# Side-chain choices in a minibinder for an archaeal DsrE/DsrF-like protein

A β-strand lying beside a helix poses a mixed chemical problem: backbone groups need hydrogen-bond partners, nonpolar side chains need cover from water, and nearby charges must stay solvated or paired. The target here, a DsrE/DsrF-like family protein from Archaea, presents such a site to an 86-residue minibinder.

Target sequence: MTNLLLVLSKDPYTTEIPNLVLDIGLNARTKKGSGVSLYLVEDGVTAARKSEFGNKLLDAKKKGIRILADDKAVQSRGLDGNLIPGVEIKEISALLDHIVEDNTKVAWF

Starting binder sequence: SLAARMMRRLRALYPQVKRLTQVRRGGKLIVVVLVSVDPNATGDDDDDNANYAHIIYNTNVDDGTDLDDVLADFLDFAAIVLDAMQ

Here is the predicted structure of the unmutated complex.
Amino acid sequence: MTNLLLVLSKDPYTTEIPNLVLDIGLNARTKKGSGVSLYLVEDGVTAARKSEFGNKLLDAKKKGIRILADDKAVQSRGLDGNLIPGVEIKEISALLDHIVEDNTKVAWF
Amino acid sequence: SLAARMMRRLRALYPQVKRLTQVRRGGKLIVVVLVSVDPNATGDDDDDNANYAHIIYNTNVDDGTDLDDVLADFLDFAAIVLDAMQ
Repeated sequence: MTNLLLVLSKDPYTTEIPNLVLDIGLNARTKKGSGVSLYLVEDGVTAARKSEFGNKLLDAKKKGIRILADDKAVQSRGLDGNLIPGVEIKEISALLDHIVEDNTKVAWF
Repeated sequence: SLAARMMRRLRALYPQVKRLTQVRRGGKLIVVVLVSVDPNATGDDDDDNANYAHIIYNTNVDDGTDLDDVLADFLDFAAIVLDAMQ
């Protein structure tokens, strides 16, 4: 079994791309039973704000999608304390570790 | 070559695929596919990086690896992402 890593750099309030990325992740969880991680970088960290879109991420997390966010991107946008529960805050080195893992499949949006 | 087979198979199903690059190093095969995310984009759209996605396929290959199995695995992965973009 291989893990799918979805990297999201775009905020859900200016583009529909984050909705597409969620659809990909949910389909991957349902159809193949693959491990799915959603890694939020840059403006993508705003997707995890306590909000209507954040509720979609909570639902995805309940369906087995692991949600991670870049610590610097969260801090620089003042989002500390305003994220949905269960987001793993990581240094960028964690993303690089994911990318270089054997049998890793990555889609970067 | 494997890269040519991959690109031919992808382009037959997904016109949004723009480029495929393959690197083989130290027993790893890394394939990077550039894909237009805009569902209305076709052909030679190359001027707005915000409308592209990168699909990265990383696997181990050695002398015993059946490349037909790698191709099938790659296409299964690509479909997970690319079918959602149609």

All structures described here, like every gain, loss and tie, are computational estimates rather than measurements.

In the starting design, the binder's third strand pairs with the backbone of target Val106 and Trp108. Its second helix covers target Leu20, Ile24, Ala107 and Phe109, while binder Lys28 and Asp73 form salt bridges with target Asp102 and Lys105, respectively. All mutations are in the binder.

## N58V

N58V, in the third strand, comes out about level with the starting design in the prediction. Asn58 only brushes the target from Ile99 to Thr104, and valine merely grazes target Asn103. Neither engages firmly, and the start remains the running best.

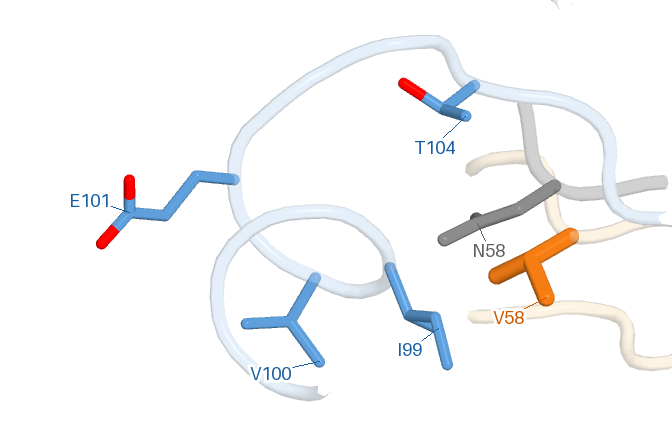
N58V near target Ile99, Val100, Glu101 and Thr104, with the old side chain gray, the new one orange and target residues blue. These views use one predicted model apiece and draw its polar contacts as dashes; a bond that most other predictions lack is treated as absent in the text.

## A50L, I56S and M85W

Together, A50L, I56S and M85W come out far behind in the prediction. In a binder loop, Leu50 gains contact with target Lys10, while Trp85 in the second helix adds target Ile24 to methionine's partners, Leu20 and Phe109. Binder Ser56 keeps the backbone hydrogen bond to target Val106 but loses isoleucine's packing against it. That loss or tryptophan's bulk may be responsible, but the design cannot separate the mutations.

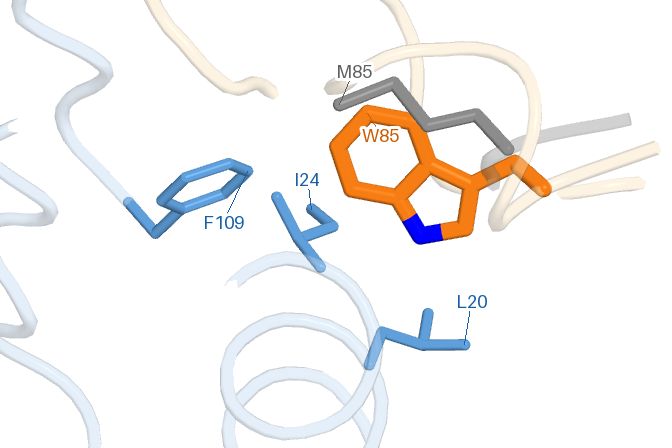
M85W with target Leu20, Ile24 and Phe109.

## A84R

The prediction puts A84R, in the second helix, ahead. Alanine touches only target Ile24. Arginine keeps that contact, lies against target Asn27 and forms a salt bridge with Asp23. Its hydrocarbon stem and charged tip plausibly suit this boundary between nonpolar and acidic surface. A84R is carried forward.

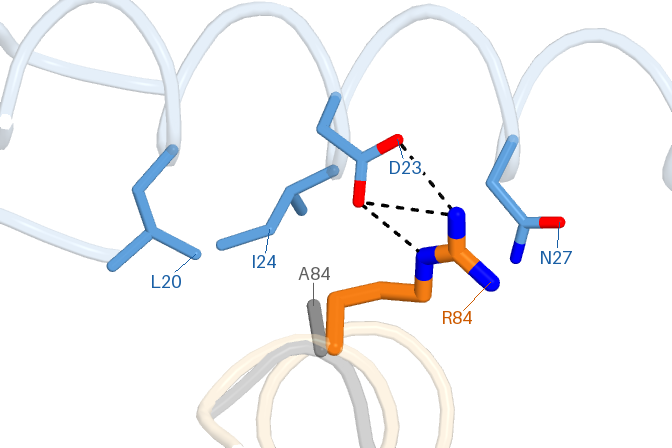
A84R with target Leu20, Asp23, Ile24 and Asn27.

## A53I

With A53I in the third strand, the design falls behind the running best. Both side chains meet target Phe109, but binder Val37 now loses target Ile17 and Phe109, and binder Ile80 loses target Ala28. The larger residue probably displaces its neighbors, and alanine stays.

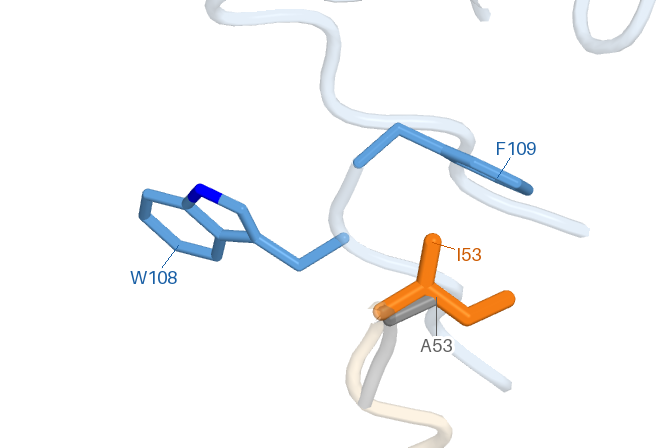
A53I beside target Trp108 and Phe109.

## F77S

F77S, in the second helix, comes out behind in the prediction. Serine still touches target Lys105, but that lysine's salt bridge with binder Asp73 disappears. The aromatic ring may help hold the flexible lysine in position.

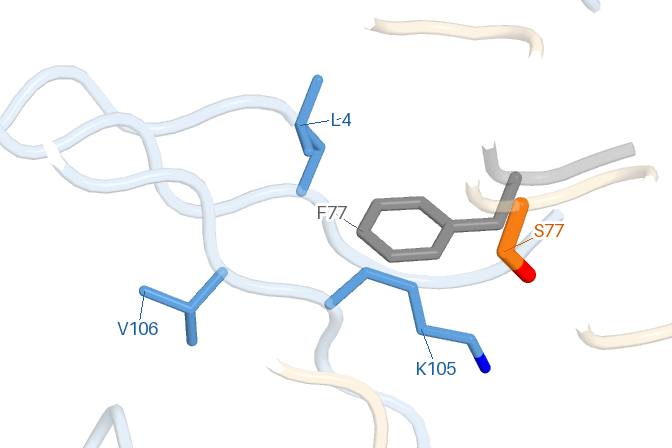
F77S with target Leu4, Lys105 and Val106.

## R84Y

R84Y leaves the design far behind the running best. Tyrosine rests against target Asp23, Ile24 and Asn27 and hydrogen-bonds to Asn27, but the salt bridge is gone. A neutral ring appears to be a poor substitute for a positive charge beside the aspartate.

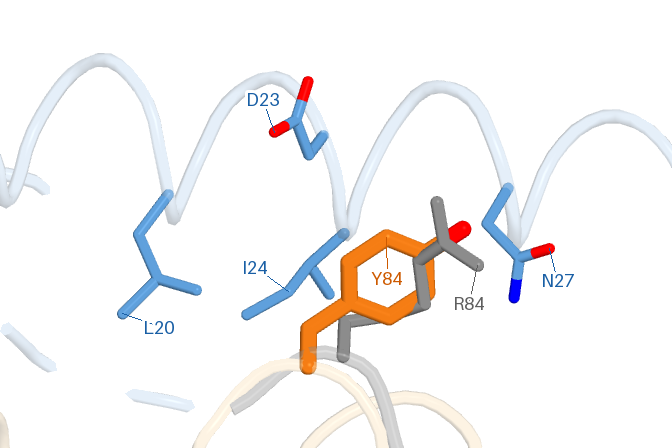
R84Y facing target Leu20, Asp23, Ile24 and Asn27.

## I30T, I56T and R84A

The combination of I30T, I56T and R84A finishes far behind in the prediction. Binder position 30, in the second strand, has no lasting target contact with either residue. Binder Thr56 keeps the backbone pairing with target Val106 but loses the packing, and Ala84 gives up target Asp23 and Asn27. Undoing the favorable arginine probably accounts for part of the drop.

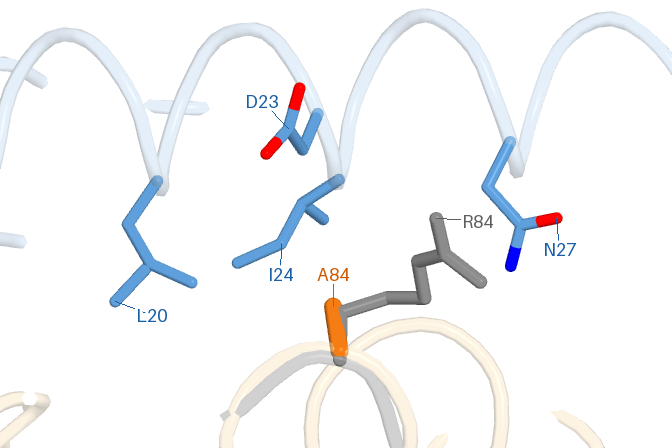
R84A with target Leu20, Asp23, Ile24 and Asn27.

## A53Q

A53Q comes out far behind the running best. Glutamine retains contact with target Phe109 and adds a hydrogen bond to its backbone, yet binder Val37 loses touch with that residue. Isoleucine breaks the same contact, suggesting that space here is limited whatever the polarity.

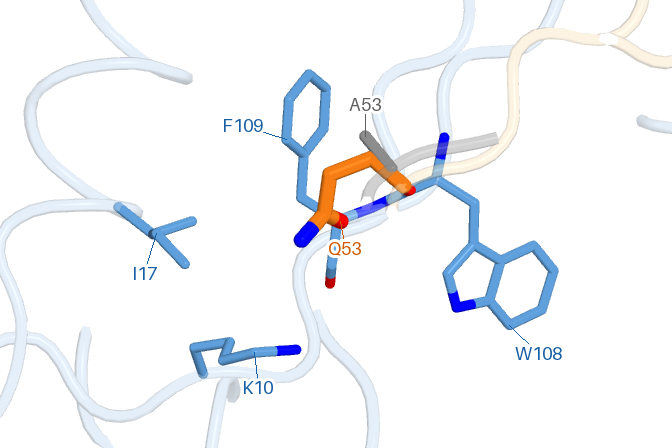
A53Q among target Lys10, Ile17, Trp108 and Phe109.

## N58M

The prediction is essentially unchanged by N58M. Methionine settles against target Val100, where asparagine only skims target Ile99 and Thr104. The added nonpolar contact brings no evident advantage, so the binder keeps Asn58.

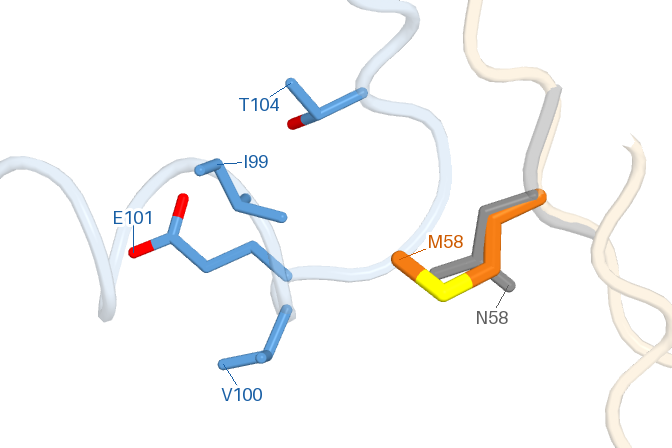
N58M near target Ile99, Val100, Glu101 and Thr104.

## V81M

V81M, in the second helix, lands far behind in the prediction. Valine fits against target Ile24 and Ala107, and methionine reaches further, adding target Leu4 and Leu6. More contact need not mean a better fit: the longer chain may crowd the interface or be costly to immobilize.

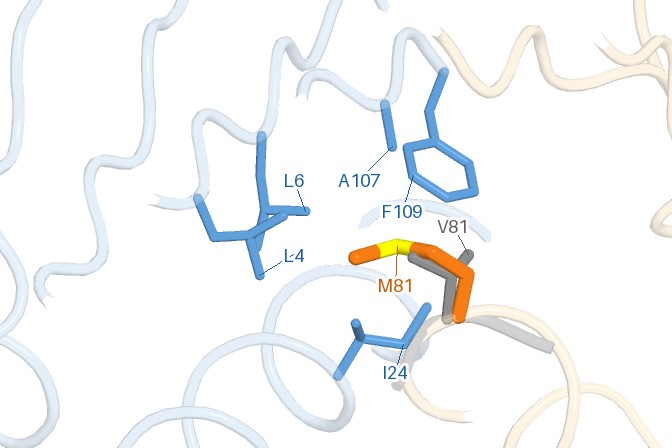
V81M with target Leu4, Leu6, Ile24, Ala107 and Phe109.

## I55L

The design carrying I55L, in the third strand, comes out ahead. Either isomer makes only glancing contact with target Val106. Further along the strand, however, binder Asn58 gains backbone hydrogen bonds with target Asn103 and Thr104, and binder Thr59 hydrogen-bonds to Asn103. Moving the side-chain branch away from the backbone may let the strands pair over a longer stretch. I55L joins A84R in the running best.

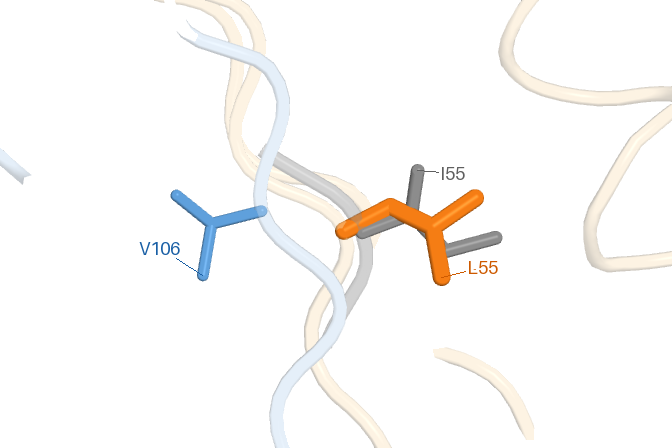
I55L beside target Val106.

## S36H, D48P and N51D

As a group, S36H, D48P and N51D move ahead in the prediction. Binder positions 36, in the second strand, and 48, in a loop, make no persistent target contact before or after. Loop residue 51 touches target Ile17 in both forms, while binder Val37 loses its contact with Ile17. These contacts do not explain the gain. Proline may stiffen the loop, but no mutation can be credited alone, and all three are carried forward.

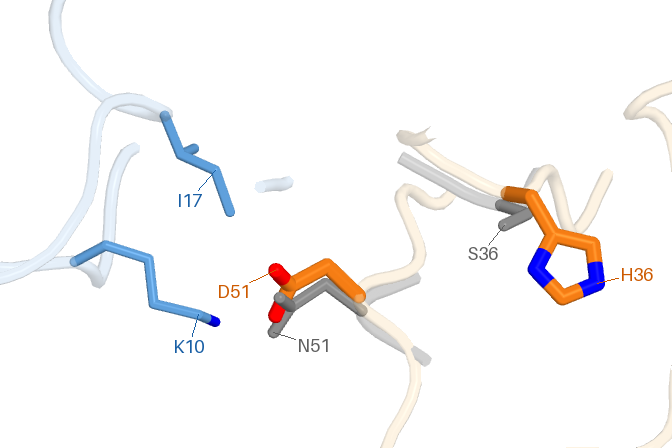
N51D and S36H, with target Lys10 and Ile17.

## H54Y

H54Y, in the third strand, roughly ties with the running best and is not kept. Both residues hydrogen-bond to target Trp108 through the backbone, which probably explains why the side chain matters little in this exchange.

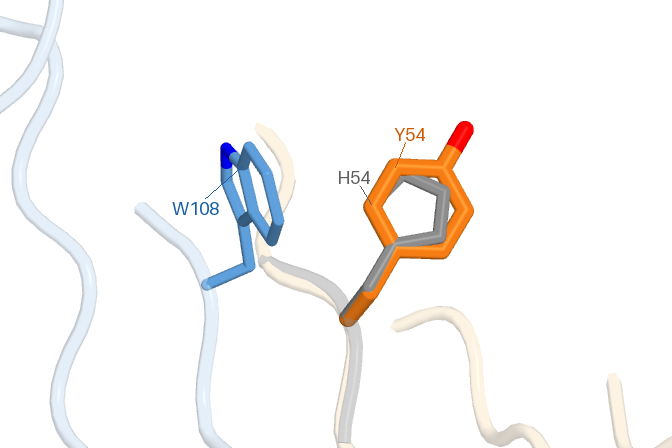
H54Y beside target Trp108.

## V37I, H54Q and L55E

Combining V37I, H54Q and L55E puts the design far behind. Binder Ile37, in a loop, adds target Ile17 to its Phe109 contact, and Gln54 preserves the backbone bond to target Trp108. Glu55, like leucine, scarcely meets target Val106 and Ala107. Elsewhere, binder Asn58 loses its backbone bond to target Asn103, Asp73 its salt bridge to target Lys105, and Phe77 its contact with target Val106. A charge at position 55 may unsettle the strand, although this design does not isolate it.

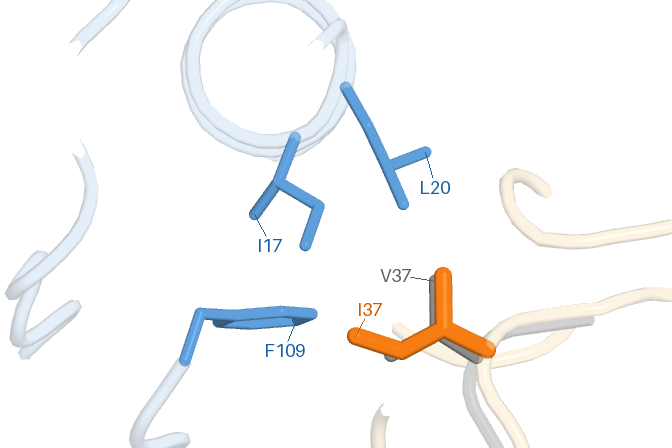
V37I with target Ile17, Leu20 and Phe109.

## I80L

I80L, in the second helix, comes out about even in the prediction. Leucine keeps target Ala28 and trades Met1 and Lys32 for Leu4 and Lys31, while binder Asn58 gains a hydrogen bond to the backbone of target Ile99. The two arrangements seem comparable, and isoleucine stays.

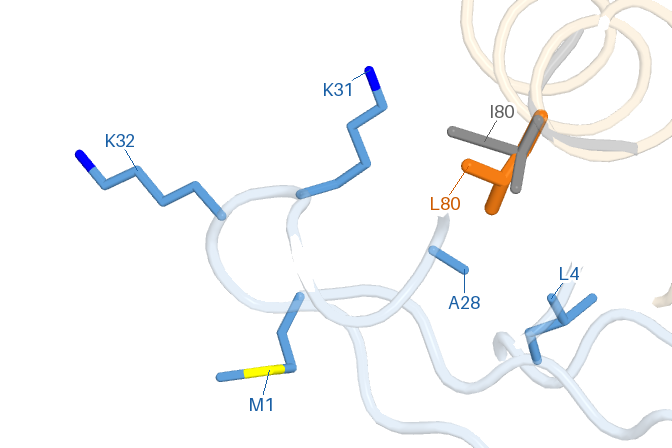
I80L among target Met1, Leu4, Ala28, Lys31 and Lys32.

## K28R

With K28R, in the second strand, the design stays about level. Either positive side chain forms the salt bridge with target Asp102. Binder Asn58 again gains a bond to the backbone of target Ile99 without evident benefit, and the running best is unchanged.

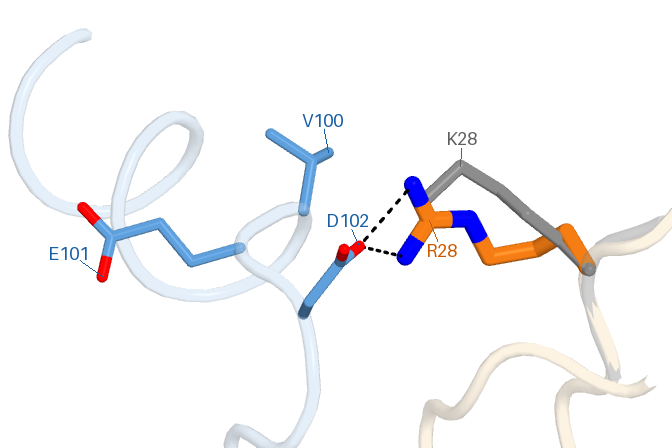
K28R near target Val100, Glu101 and Asp102.

## The overall best design

The best of the series carries S36H, D48P, N51D, I55L and A84R. It comes out far ahead of the start in the prediction, and its interface is modelled with confidence.

Final binder sequence: SLAARMMRRLRALYPQVKRLTQVRRGGKLIVVVLVHVDPNATGDDDDPNADYAHLIYNTNVDDGTDLDDVLADFLDFAAIVLDRMQ

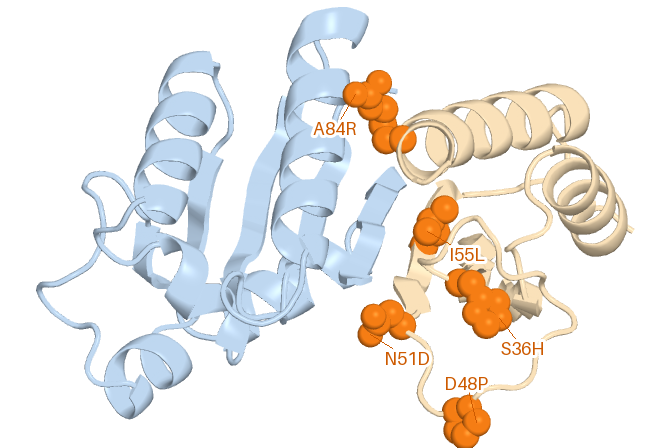
The whole final complex, with the target pale blue, the binder pale orange and side chains that differ from the start as orange spheres.

## What this target wants from a binder

The predictions favor a binder strand whose backbone, at positions 54, 56 and 58, pairs with the target between Asn103 and Trp108. Along that strand they prefer a small alanine at 53, leucine at 55 and probably isoleucine at 56, although its polar replacements appear only alongside other mutations.

On the binder helix, they favor aromatic Phe77 beside target Lys105, compact Val81 against target Ile24 and Ala107, and positive Arg84 opposite target Asp23. Isoleucine or leucine serves at 80. The best design also covers target Phe109 with nonpolar Val37 and Met85, and places a positive residue at 28 and a negative one at 73 opposite target Asp102 and Lys105.

The predictions disfavor larger side chains at binder positions 53 and 81, loss of the ring at 77 and loss of the charge at 84, even when the replacement offers new contacts.